# Mutating a nanobody against a Bacillales group-specific protein

The starting design is a 113-residue nanobody (VHH) whose three CDRs sit across a loop, a strand and a neighbouring helix of a group-specific protein from Bacillales. All structures and binding outcomes here are computed predictions, not measurements.

Target: MKFYIGSSFSNISQVRELAAFLKEQGFRQTYDWTSNSRAEDAEELRSIGEAEFAAVKEADFVVILLPAGKGSHIELGFALGFGKRVYLYAGEDLTDNPAEASTFYFLPQVIHLIGTFEELKKELIKRECRKESR

Starting design: QVQLQESGGGLVQAGGSLRLSCAASGNTSIISSMGWYRQAPGKEREFVAAINKYGVTLYADSVKGRFTISRDNAKNTVYLQMNSLKPEDTAVYYCASDMGTYWGQGTQVTVSS

Computed backbone of the complex, before any changes:
């Protein structure tokens, strides 16, 4: 199973922690944008954008860690268009702050995971490691 | 922890209708959406329709206008009303939760010309 994680630059430590945890469980990360240097020109920006677009397309599931940046919201759109299941993580219920929520968070591809970061990790493994349980 | 049970498949003439049901049991509180995929012989499994706990629906283009997904929250059950059936709708129809996290056993739908 392959995964992509979107968030913001302020959440790099959580992204790396989740990625490491999922890799330890045998999942493969499609692209690690947290390892990128600052892009210095338009060609570098284009190259990164192409890699991120392809990585979302290749993923079996996508995780978005809120609060997330504009780039990750564009990636959410890609994931919705590709029909990917998307886990949307927040520390509090998204309906409590409708002015802060995107309408796209409520489409059928999006699964809300609300709670602590440790609860997120446990819930992801429970859902993605049990795909053959019936 | 989640079990999905399909019913309602069968043989029907082209132009006819069938209604599929999928009942969820077990730890149903973790389910955000339920829906249907189908697989014809020699083809990849394809998305058909989904509905989430807010009542928002999503349909594949090939079934839009002919199929309707609905839910009964009290029964943890979703329904797929299939109208104006065509031979190319012949497939095994699988109930799925959360865009393919848990799967049912499948129910055969055969549309004769």
């Amino acid at each position: 199973m392959k995964f992509y994680i979107g968030s913001s630059f302020s959440n790099i430590s959580q992204v790396r922690e989740l990625a490491a945890f999922l890799k330890e469980q045998g999942f493969r990360q499609t692209y690690d944008w947290t390892s990128n240097s600052r892009a210095e020109d338009a060609e570098e920006l284009r190259s990164i954008g192409e890699a991120e677009f392809a990585a979302v397309k290749e993923a079996d599931f996508v995780v978005i860690l809120l609060p997330a940046g504009k780039g990750s919201h564009i990636e959410l759109g890609f994931a919705l268009g590709f029909g990917k299941r998307v886990y949307l993580y927040a520390g509090e219920d998204l309906t409590d702050n409708p002015a802060e929520a995107s309408t796209f968070y409520f489409l059928p591809q999006v699964i809300h995971l609300i709670g602590t970061f440790e609860e997120l990790k446990k819930e992801l493994i429970k859902r993605e490691c049990r795909k053959e349980s019936r | 922890q989640v079990q999905l049970q399909e019913s309602g498949g069968g043989l029907v003439q082209a132009g006819g209708s069938l209604r599929l049901s999928c009942a969820a049991s077990g730890n149903t509180s973790i389910i955000s959406s339920m829906g249907w995929y189908r697989q014809a012989p020699g083809k990849e499994r394809e998305f058909v329709a989904a509905i989430n706990k807010y009542g928002v629906t999503l349909y594949a283009d090939s079934v839009k206008g002919r199929f309707t997904i609905s839910r009964d929250n009290a029964k943890n059950t979703v329904y797929l009303q299939m109208n104006s059936l065509k031979p190319e709708d012949t497939a095994v129809y699988y109930c799925a939760s959360d865009m393919g996290t848990y799967w049912g056993q499948g129910t055969q739908v055969t549309v004769s010309s």

Numbering is sequential along each chain, with no antibody scheme applied. CDR2 covers the target's Phe106, Pro108 and Gln109, while CDR1 and CDR3 both meet its Ile111 and Arg127. CDR3 also reaches the basic target residues Arg85, Arg130 and Lys131.

## Ile30→Leu/Thr57→Ser

Ile30 in CDR1 hydrogen-bonds through its backbone to target Arg127, and Thr57 in CDR2 grazes target Pro108. This variant and the starting design are predicted to bind about the same.

Leu30 keeps the bond, which needs no particular side chain, and adds contact with target Lys126. Ser57 still grazes target Pro108, which gains packing from binder Ser33 and loses it from Val56. The start remains the working design.

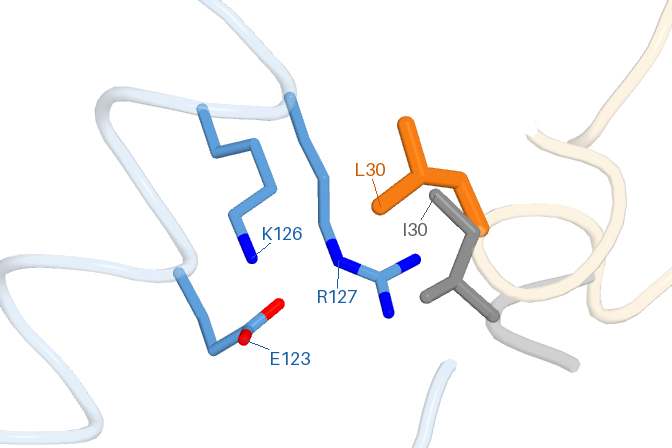
Ile30→Leu near target Glu123, Lys126 and Arg127, with the old side chain gray, the new one orange and target residues blue. The close-ups each come from a single predicted structure, whose polar contacts are dashed; the discussion ignores those that don't recur across predictions.

## Val56→Ser

Val56 in CDR2 rests against the ring of target Pro108. In the model, the variant behaves as a binder equivalent to the working design. Ser56 makes the same contact, suggesting that a small polar side chain is enough here. Valine stays.

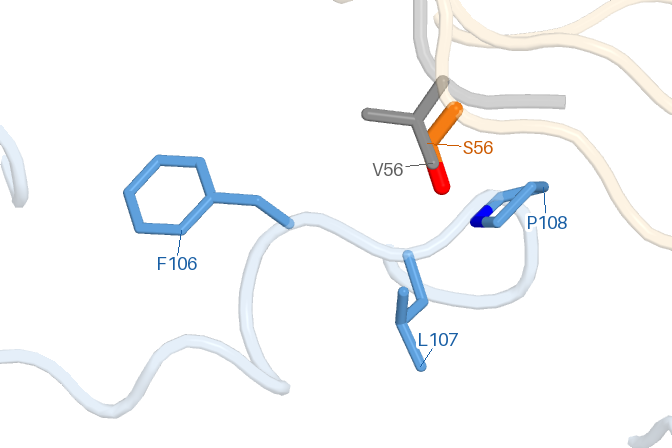
Val56→Ser beside target Phe106, Leu107 and Pro108.

## Ser32→Val/Tyr102→Trp

Ser32 in CDR1 lies against the target strand at Ile111, and Tyr102 in CDR3 against target Arg130. With this pair, predicted binding ends up worse.

The nanobody cannot be placed reliably, so its new contacts are unknown. Branched valine may fit poorly beside the strand, but this variant does not separate the two mutations. Neither is kept.

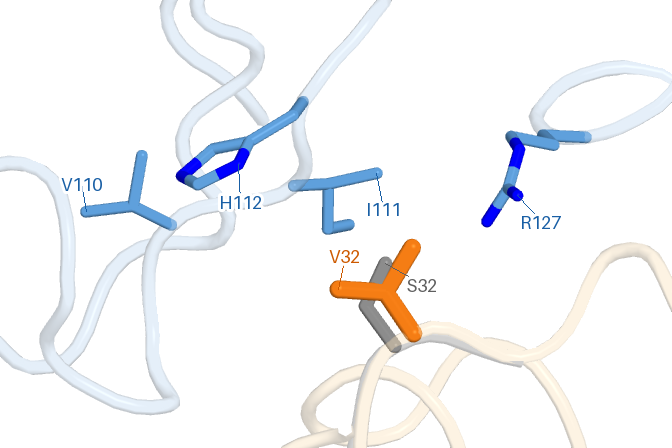
Ser32→Val with target Val110, Ile111, His112 and Arg127.

## Leu58→Glu

Leu58 in CDR2 leans on Gln109 in the target loop. The variant looks like a worse binder than the working design in the prediction. No dependable pose emerges, though a plausible cost is putting a charge where a nonpolar side chain covered the loop. Leucine stays.

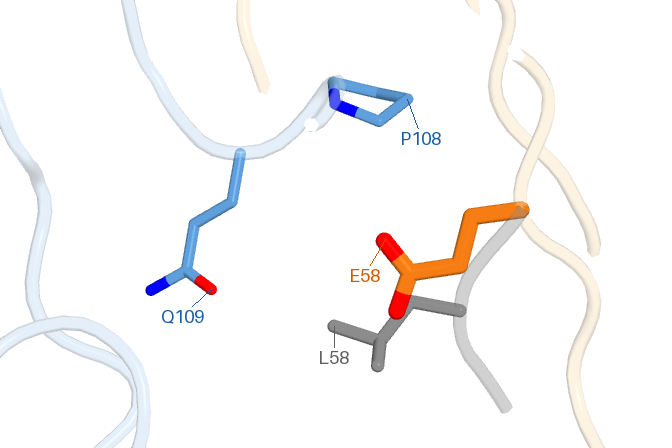
Leu58→Glu beside target Pro108 and Gln109.

## Asp98→Ser

Asp98 in CDR3 touches target Ile111 and forms a salt bridge with target Arg127. Against the working design, the variant is predicted to bind far more weakly.

Its placement is uncertain. Serine is both shorter and uncharged, so the loss could reflect packing, attraction to a basic surface or the shape of CDR3. Aspartate stays.

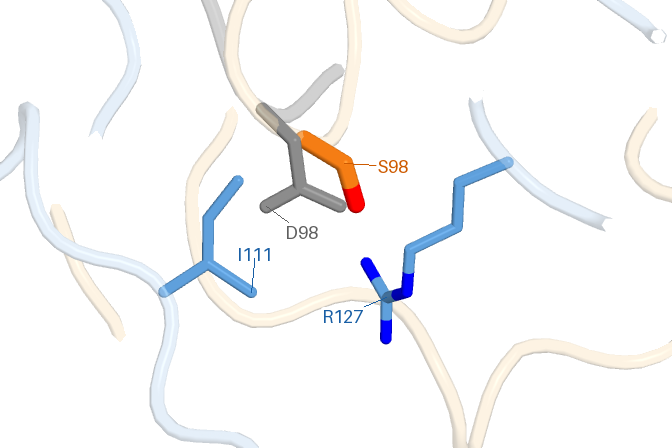
Asp98→Ser laid onto the earlier design's pose, with target Ile111 and Arg127.

## Gly100→Ser/Thr101→Leu

In CDR3, the Gly100 backbone hydrogen-bonds to target Lys131, and Thr101 sits against target Arg127. The modelled variant behaves much like the working design and is not adopted.

Ser100 loses the bond and only brushes target Arg85, while Leu101 spreads across target Arg85, Arg127 and Lys131. Binder Met99 trades target Pro108 for Gly83, and binder Asp98 loses its salt bridge. Broader packing may offset the lost polar contacts, or those contacts may contribute little.

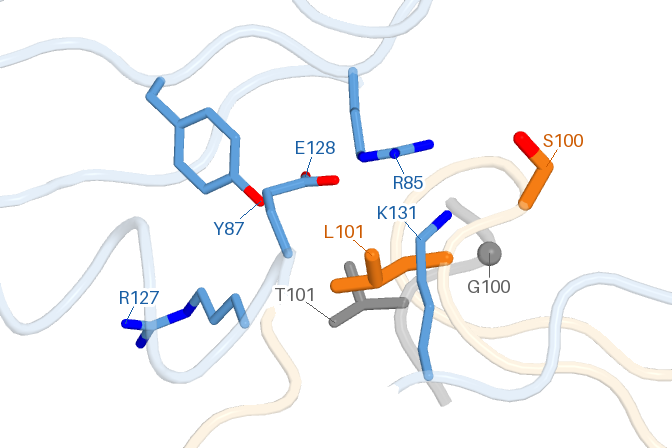
Gly100→Ser/Thr101→Leu among target Arg85, Tyr87, Arg127, Glu128 and Lys131.

## Tyr54→Trp/Thr101→Val

Tyr54 in CDR2 meets the rings of target Phe106 and His112, and Thr101 contacts target Arg127. With these mutations, the nanobody ends up with better predicted binding, and the variant becomes the working design.

Trp54 keeps both aromatic partners. Val101 stays on Arg127 and adds a backbone hydrogen bond to target Arg130, while binder Ser33 gains packing against target Pro108. The larger indole may cover the rings more fully, and valine may suit the aliphatic stem of arginine, but neither mutation can be credited alone.

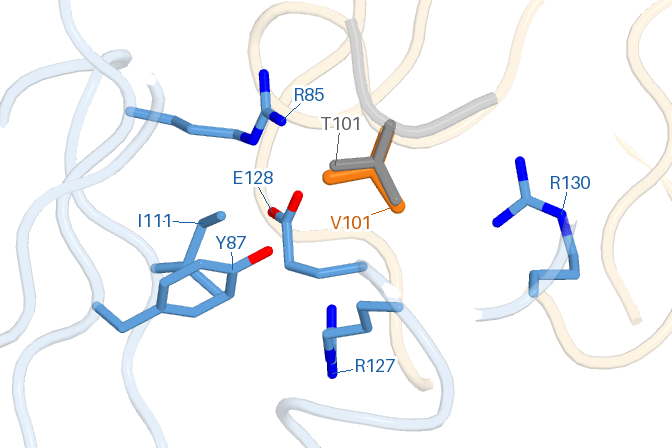
Thr101→Val with target Arg85, Tyr87, Ile111, Arg127, Glu128 and Arg130.

## Ile30→Met

In the new working design, Ile30 only skims target Arg127. The variant looks like neither a better nor a worse binder in the prediction.

Met30 lies along Lys126 and Arg127 of the target helix and makes a backbone hydrogen bond to Arg127. Extra contact with these flexible side chains seems to be worth little. Isoleucine stays.

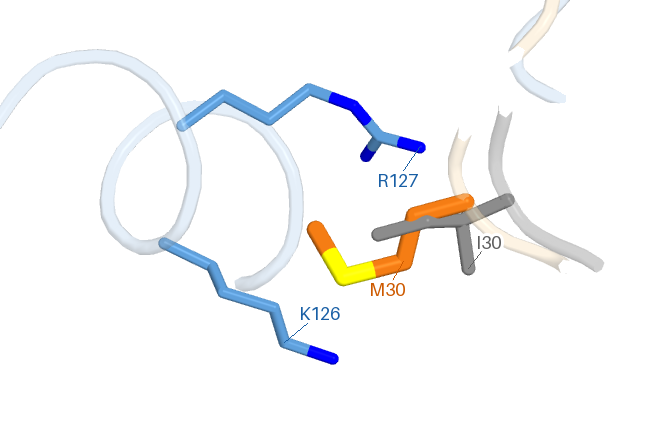
Ile30→Met beside target Lys126 and Arg127.

## Thr57→His/Tyr102→Pro

Thr57 makes glancing contact with target Pro108, and Tyr102 rests on target Arg130. Compared with the working design, the variant is expected to bind far more weakly, and it is dropped.

His57 still hardly reaches Pro108, and Pro102 has no stable target contact. Binder Ser32 gains a hydrogen bond to the target His112 backbone and Trp54 reaches target Thr95, without rescuing the design. Proline restricts the backbone and lacks an amide hydrogen, so it may distort the end of CDR3, although His57 could also contribute.

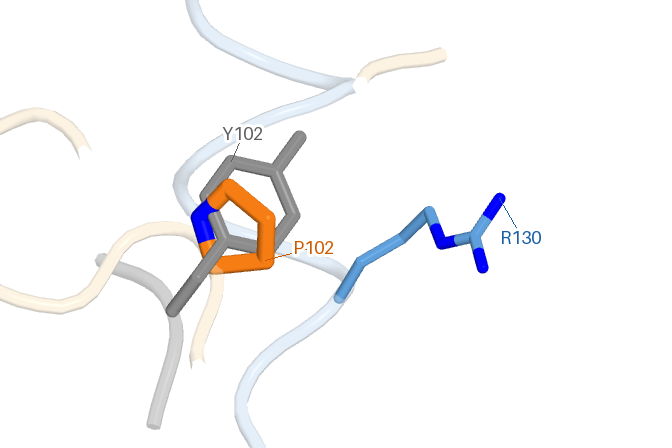
Tyr102→Pro beside target Arg130.

## Ser32→Glu/Met99→Gln

Ser32 now lightly touches target Val110, Ile111 and His112, while Met99 in CDR3 lies against target Arg85 and Gln109. The variant behaves as a severely compromised binder in the model and is set aside.

There is no trustworthy pose to inspect. A charge beside the strand could be costly, as could replacing methionine's nonpolar packing with an amide.

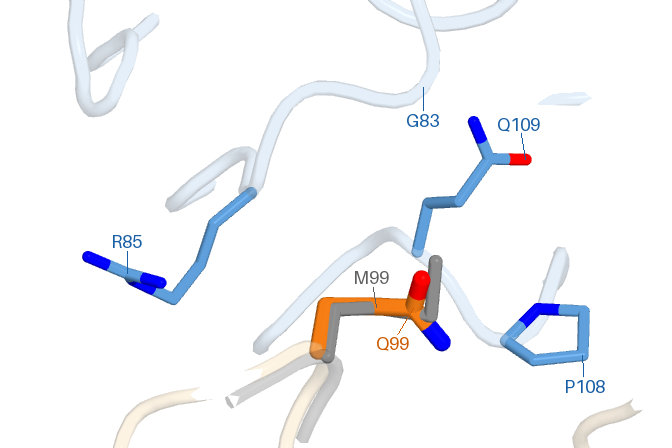
Met99→Gln with target Gly83, Arg85, Pro108 and Gln109.

## Ser32→Gln

The short Ser32 side chain only just reaches the target strand from Val110 to His112. With glutamine there, predicted binding ends up better, and the mutation joins the working design.

Gln32 lies against target Ile111 and His112 and hydrogen-bonds to the His112 backbone, though binder Ser33 loses its packing with target Pro108. As the only mutation, glutamine earns the credit. It probably has the length to span the gap and a neutral amide suited to the strand's backbone.

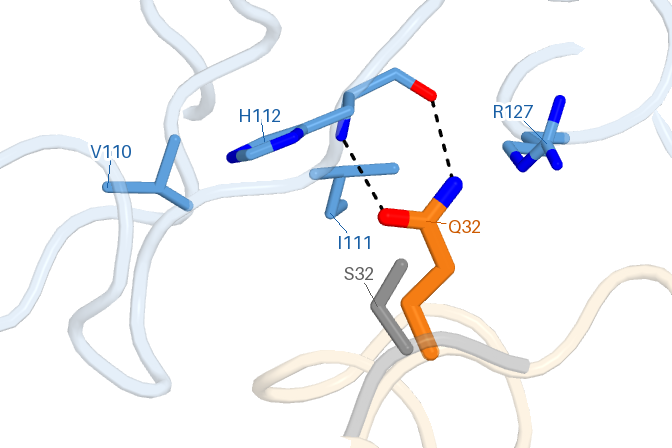
Ser32→Gln with target Val110, Ile111, His112 and Arg127.

## Tyr102→Trp

Tyr102 sits against target Arg130. In the prediction, the variant looks no better and no worse than the working design, so tyrosine stays.

Trp102 shifts to target Arg127, and binder Asp98 forms a salt bridge with that arginine, with no net benefit. This tolerance points toward Val32 as the problem in Ser32→Val/Tyr102→Trp, although the surrounding sequence has since changed.

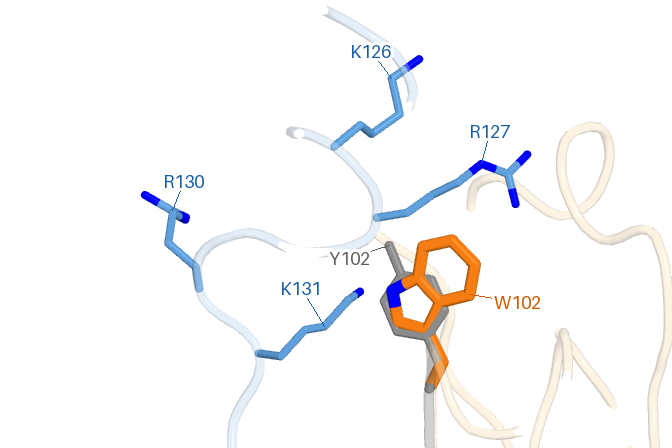
Tyr102→Trp among target Lys126, Arg127, Arg130 and Lys131.

## Ala50→Trp

Ala50 in CDR2 is in faint contact with target Pro108. Relative to the working design, the variant's computed binding is far weaker.

The model finds no convincing placement. The indole probably crowds the target loop or nearby binder residues, since a light contact need not mean spare room. Alanine stays.

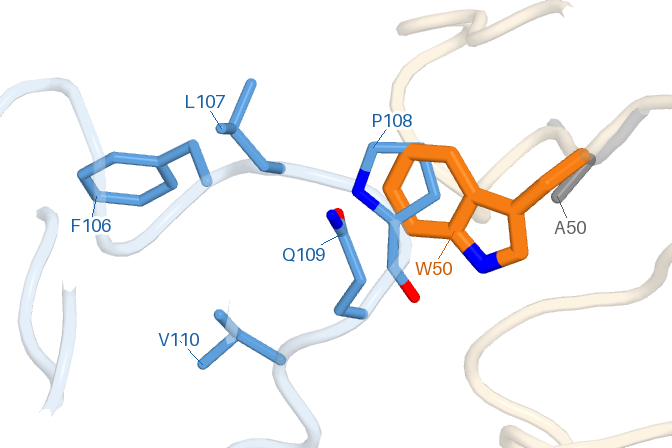
Ala50→Trp laid onto the earlier design's pose, with target Phe106 through Val110.

## Asn52→Tyr

Asn52 in CDR2 hydrogen-bonds to the target Phe106 backbone and nestles against target Pro108. The modelled variant behaves as a greatly weakened binder.

Its pose is unresolved. Tyrosine likely cannot reproduce the short amide's hydrogen bond, and its ring may not fit beside the proline. Asparagine stays.

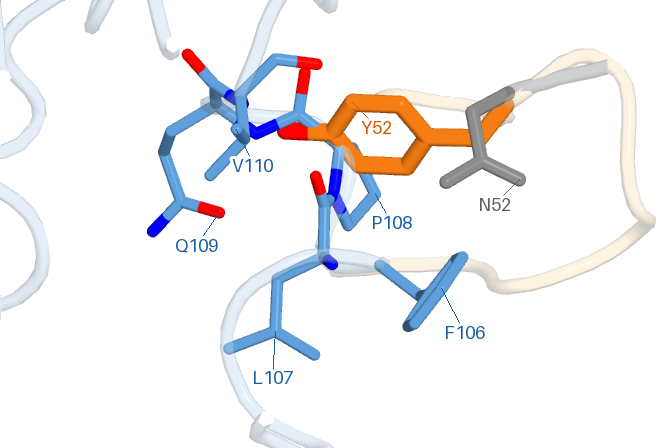
Asn52→Tyr laid onto the earlier design's pose, with target Phe106 through Val110.

## Val56→Ser in the updated design

Val56 still contacts target Pro108, now in a binder carrying Gln32, Trp54 and Val101. With serine, the nanobody is predicted to bind about as well as before.

Ser56 keeps the contact, again suggesting a tolerant position. Binder Tyr102 loses its packing with target Arg130 at no evident cost. The working design is unchanged.

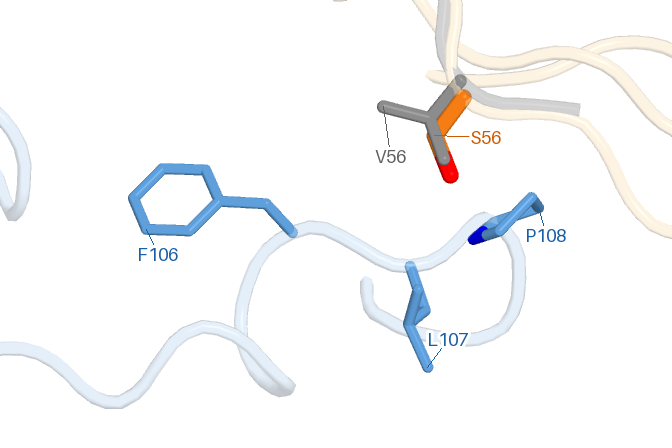
Val56→Ser with target Phe106, Leu107 and Pro108.

## Gln32→Leu/Gly100→Glu

Gln32 contacts target Ile111 and His112 and bonds to the His112 backbone, while Gly100 brushes target Arg85 and Arg130. The variant looks like a far worse binder in the model and is discarded.

No reliable pose is available. Leucine cannot make glutamine's side-chain hydrogen bond, and glutamate may strain a loop shaped around glycine despite the nearby positive charges. Either or both could explain the drop.

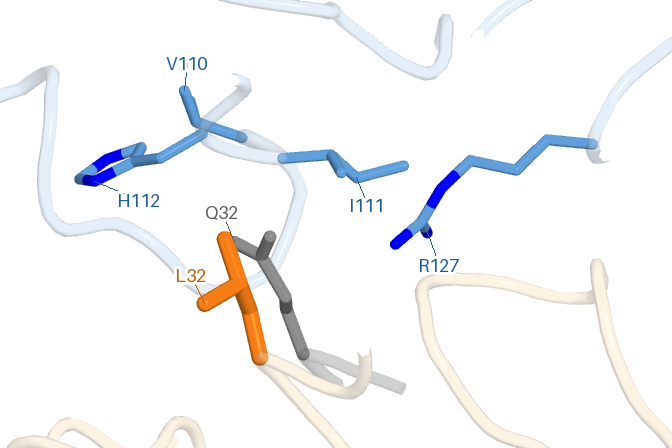
Gln32→Leu with target Val110, Ile111, His112 and Arg127.

## Ile30→Leu/Val101→Leu

Ile30 bonds through its backbone to target Arg127. Val101 rests on the same arginine and makes a backbone hydrogen bond to target Arg130. The variant and the working design are expected to bind about equally.

Leu30 keeps its bond and adds packing with target Lys126 and Arg127. Leu101 touches target Arg85 and Arg127 but loses the Arg130 bond, so gains and losses may cancel. Neither mutation is kept.

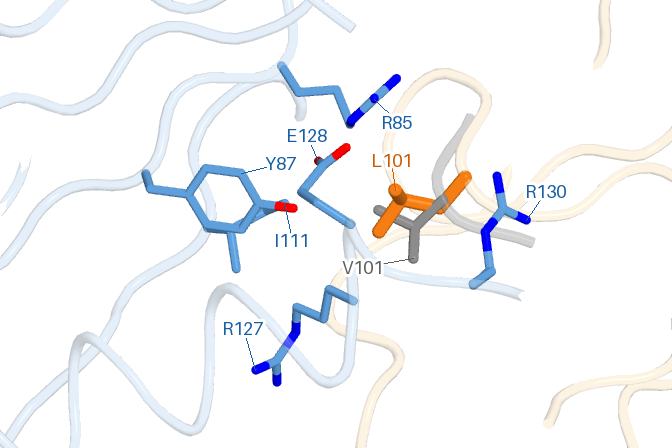
Val101→Leu with target Arg85, Tyr87, Ile111, Arg127, Glu128 and Arg130.

## The final design

The best design carries Ser32→Gln/Tyr54→Trp/Thr101→Val. It is predicted to bind far better than the start, with moderate confidence in the modelled interface.

Final design: QVQLQESGGGLVQAGGSLRLSCAASGNTSIIQSMGWYRQAPGKEREFVAAINKWGVTLYADSVKGRFTISRDNAKNTVYLQMNSLKPEDTAVYYCASDMGVYWGQGTQVTVSS

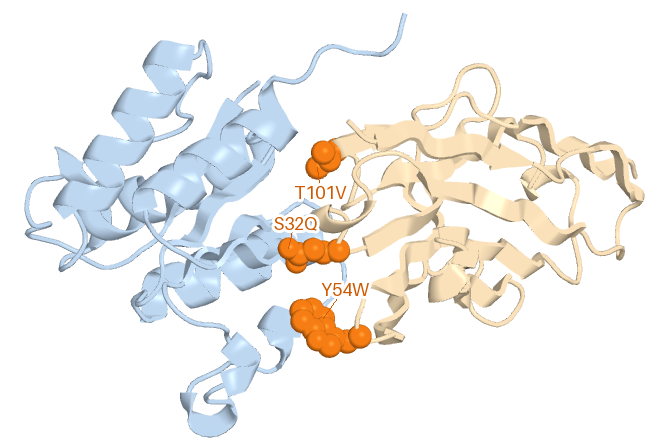
The whole final complex, with the target pale blue, the binder pale orange and side chains that differ from the start as orange spheres.

## What this target wants from a binder

The predictions favor neutral polar side chains that reach the target's backbone: Gln32 to target His112, Asn52 to target Phe106, and Ser33, never varied, to target Pro108. Glutamine at binder position 32 is the only gain isolated to one mutation.

They also favor nonpolar packing around those bonds, with Trp54 on target Phe106 and His112, Leu58 on target Pro108 and Gln109, Met99 on target Arg85 and Gln109, and Val101 on target Arg127. Trp54 and Val101 are supported only as a pair. Binder Asp98, against target Ile111, is strongly preferred over serine, although its salt bridge appears dispensable and is absent from the final model.

Binder position 30 tolerates leucine or methionine, 56 tolerates serine and 102 tolerates tryptophan, all without predicted gain. The predictions argue against large aromatics at 50 and 52 and glutamate at 58. Valine, leucine or glutamate at 32, histidine at 57, glutamine at 99, glutamate at 100 and proline at 102 are also suspect, though each appears only alongside another mutation.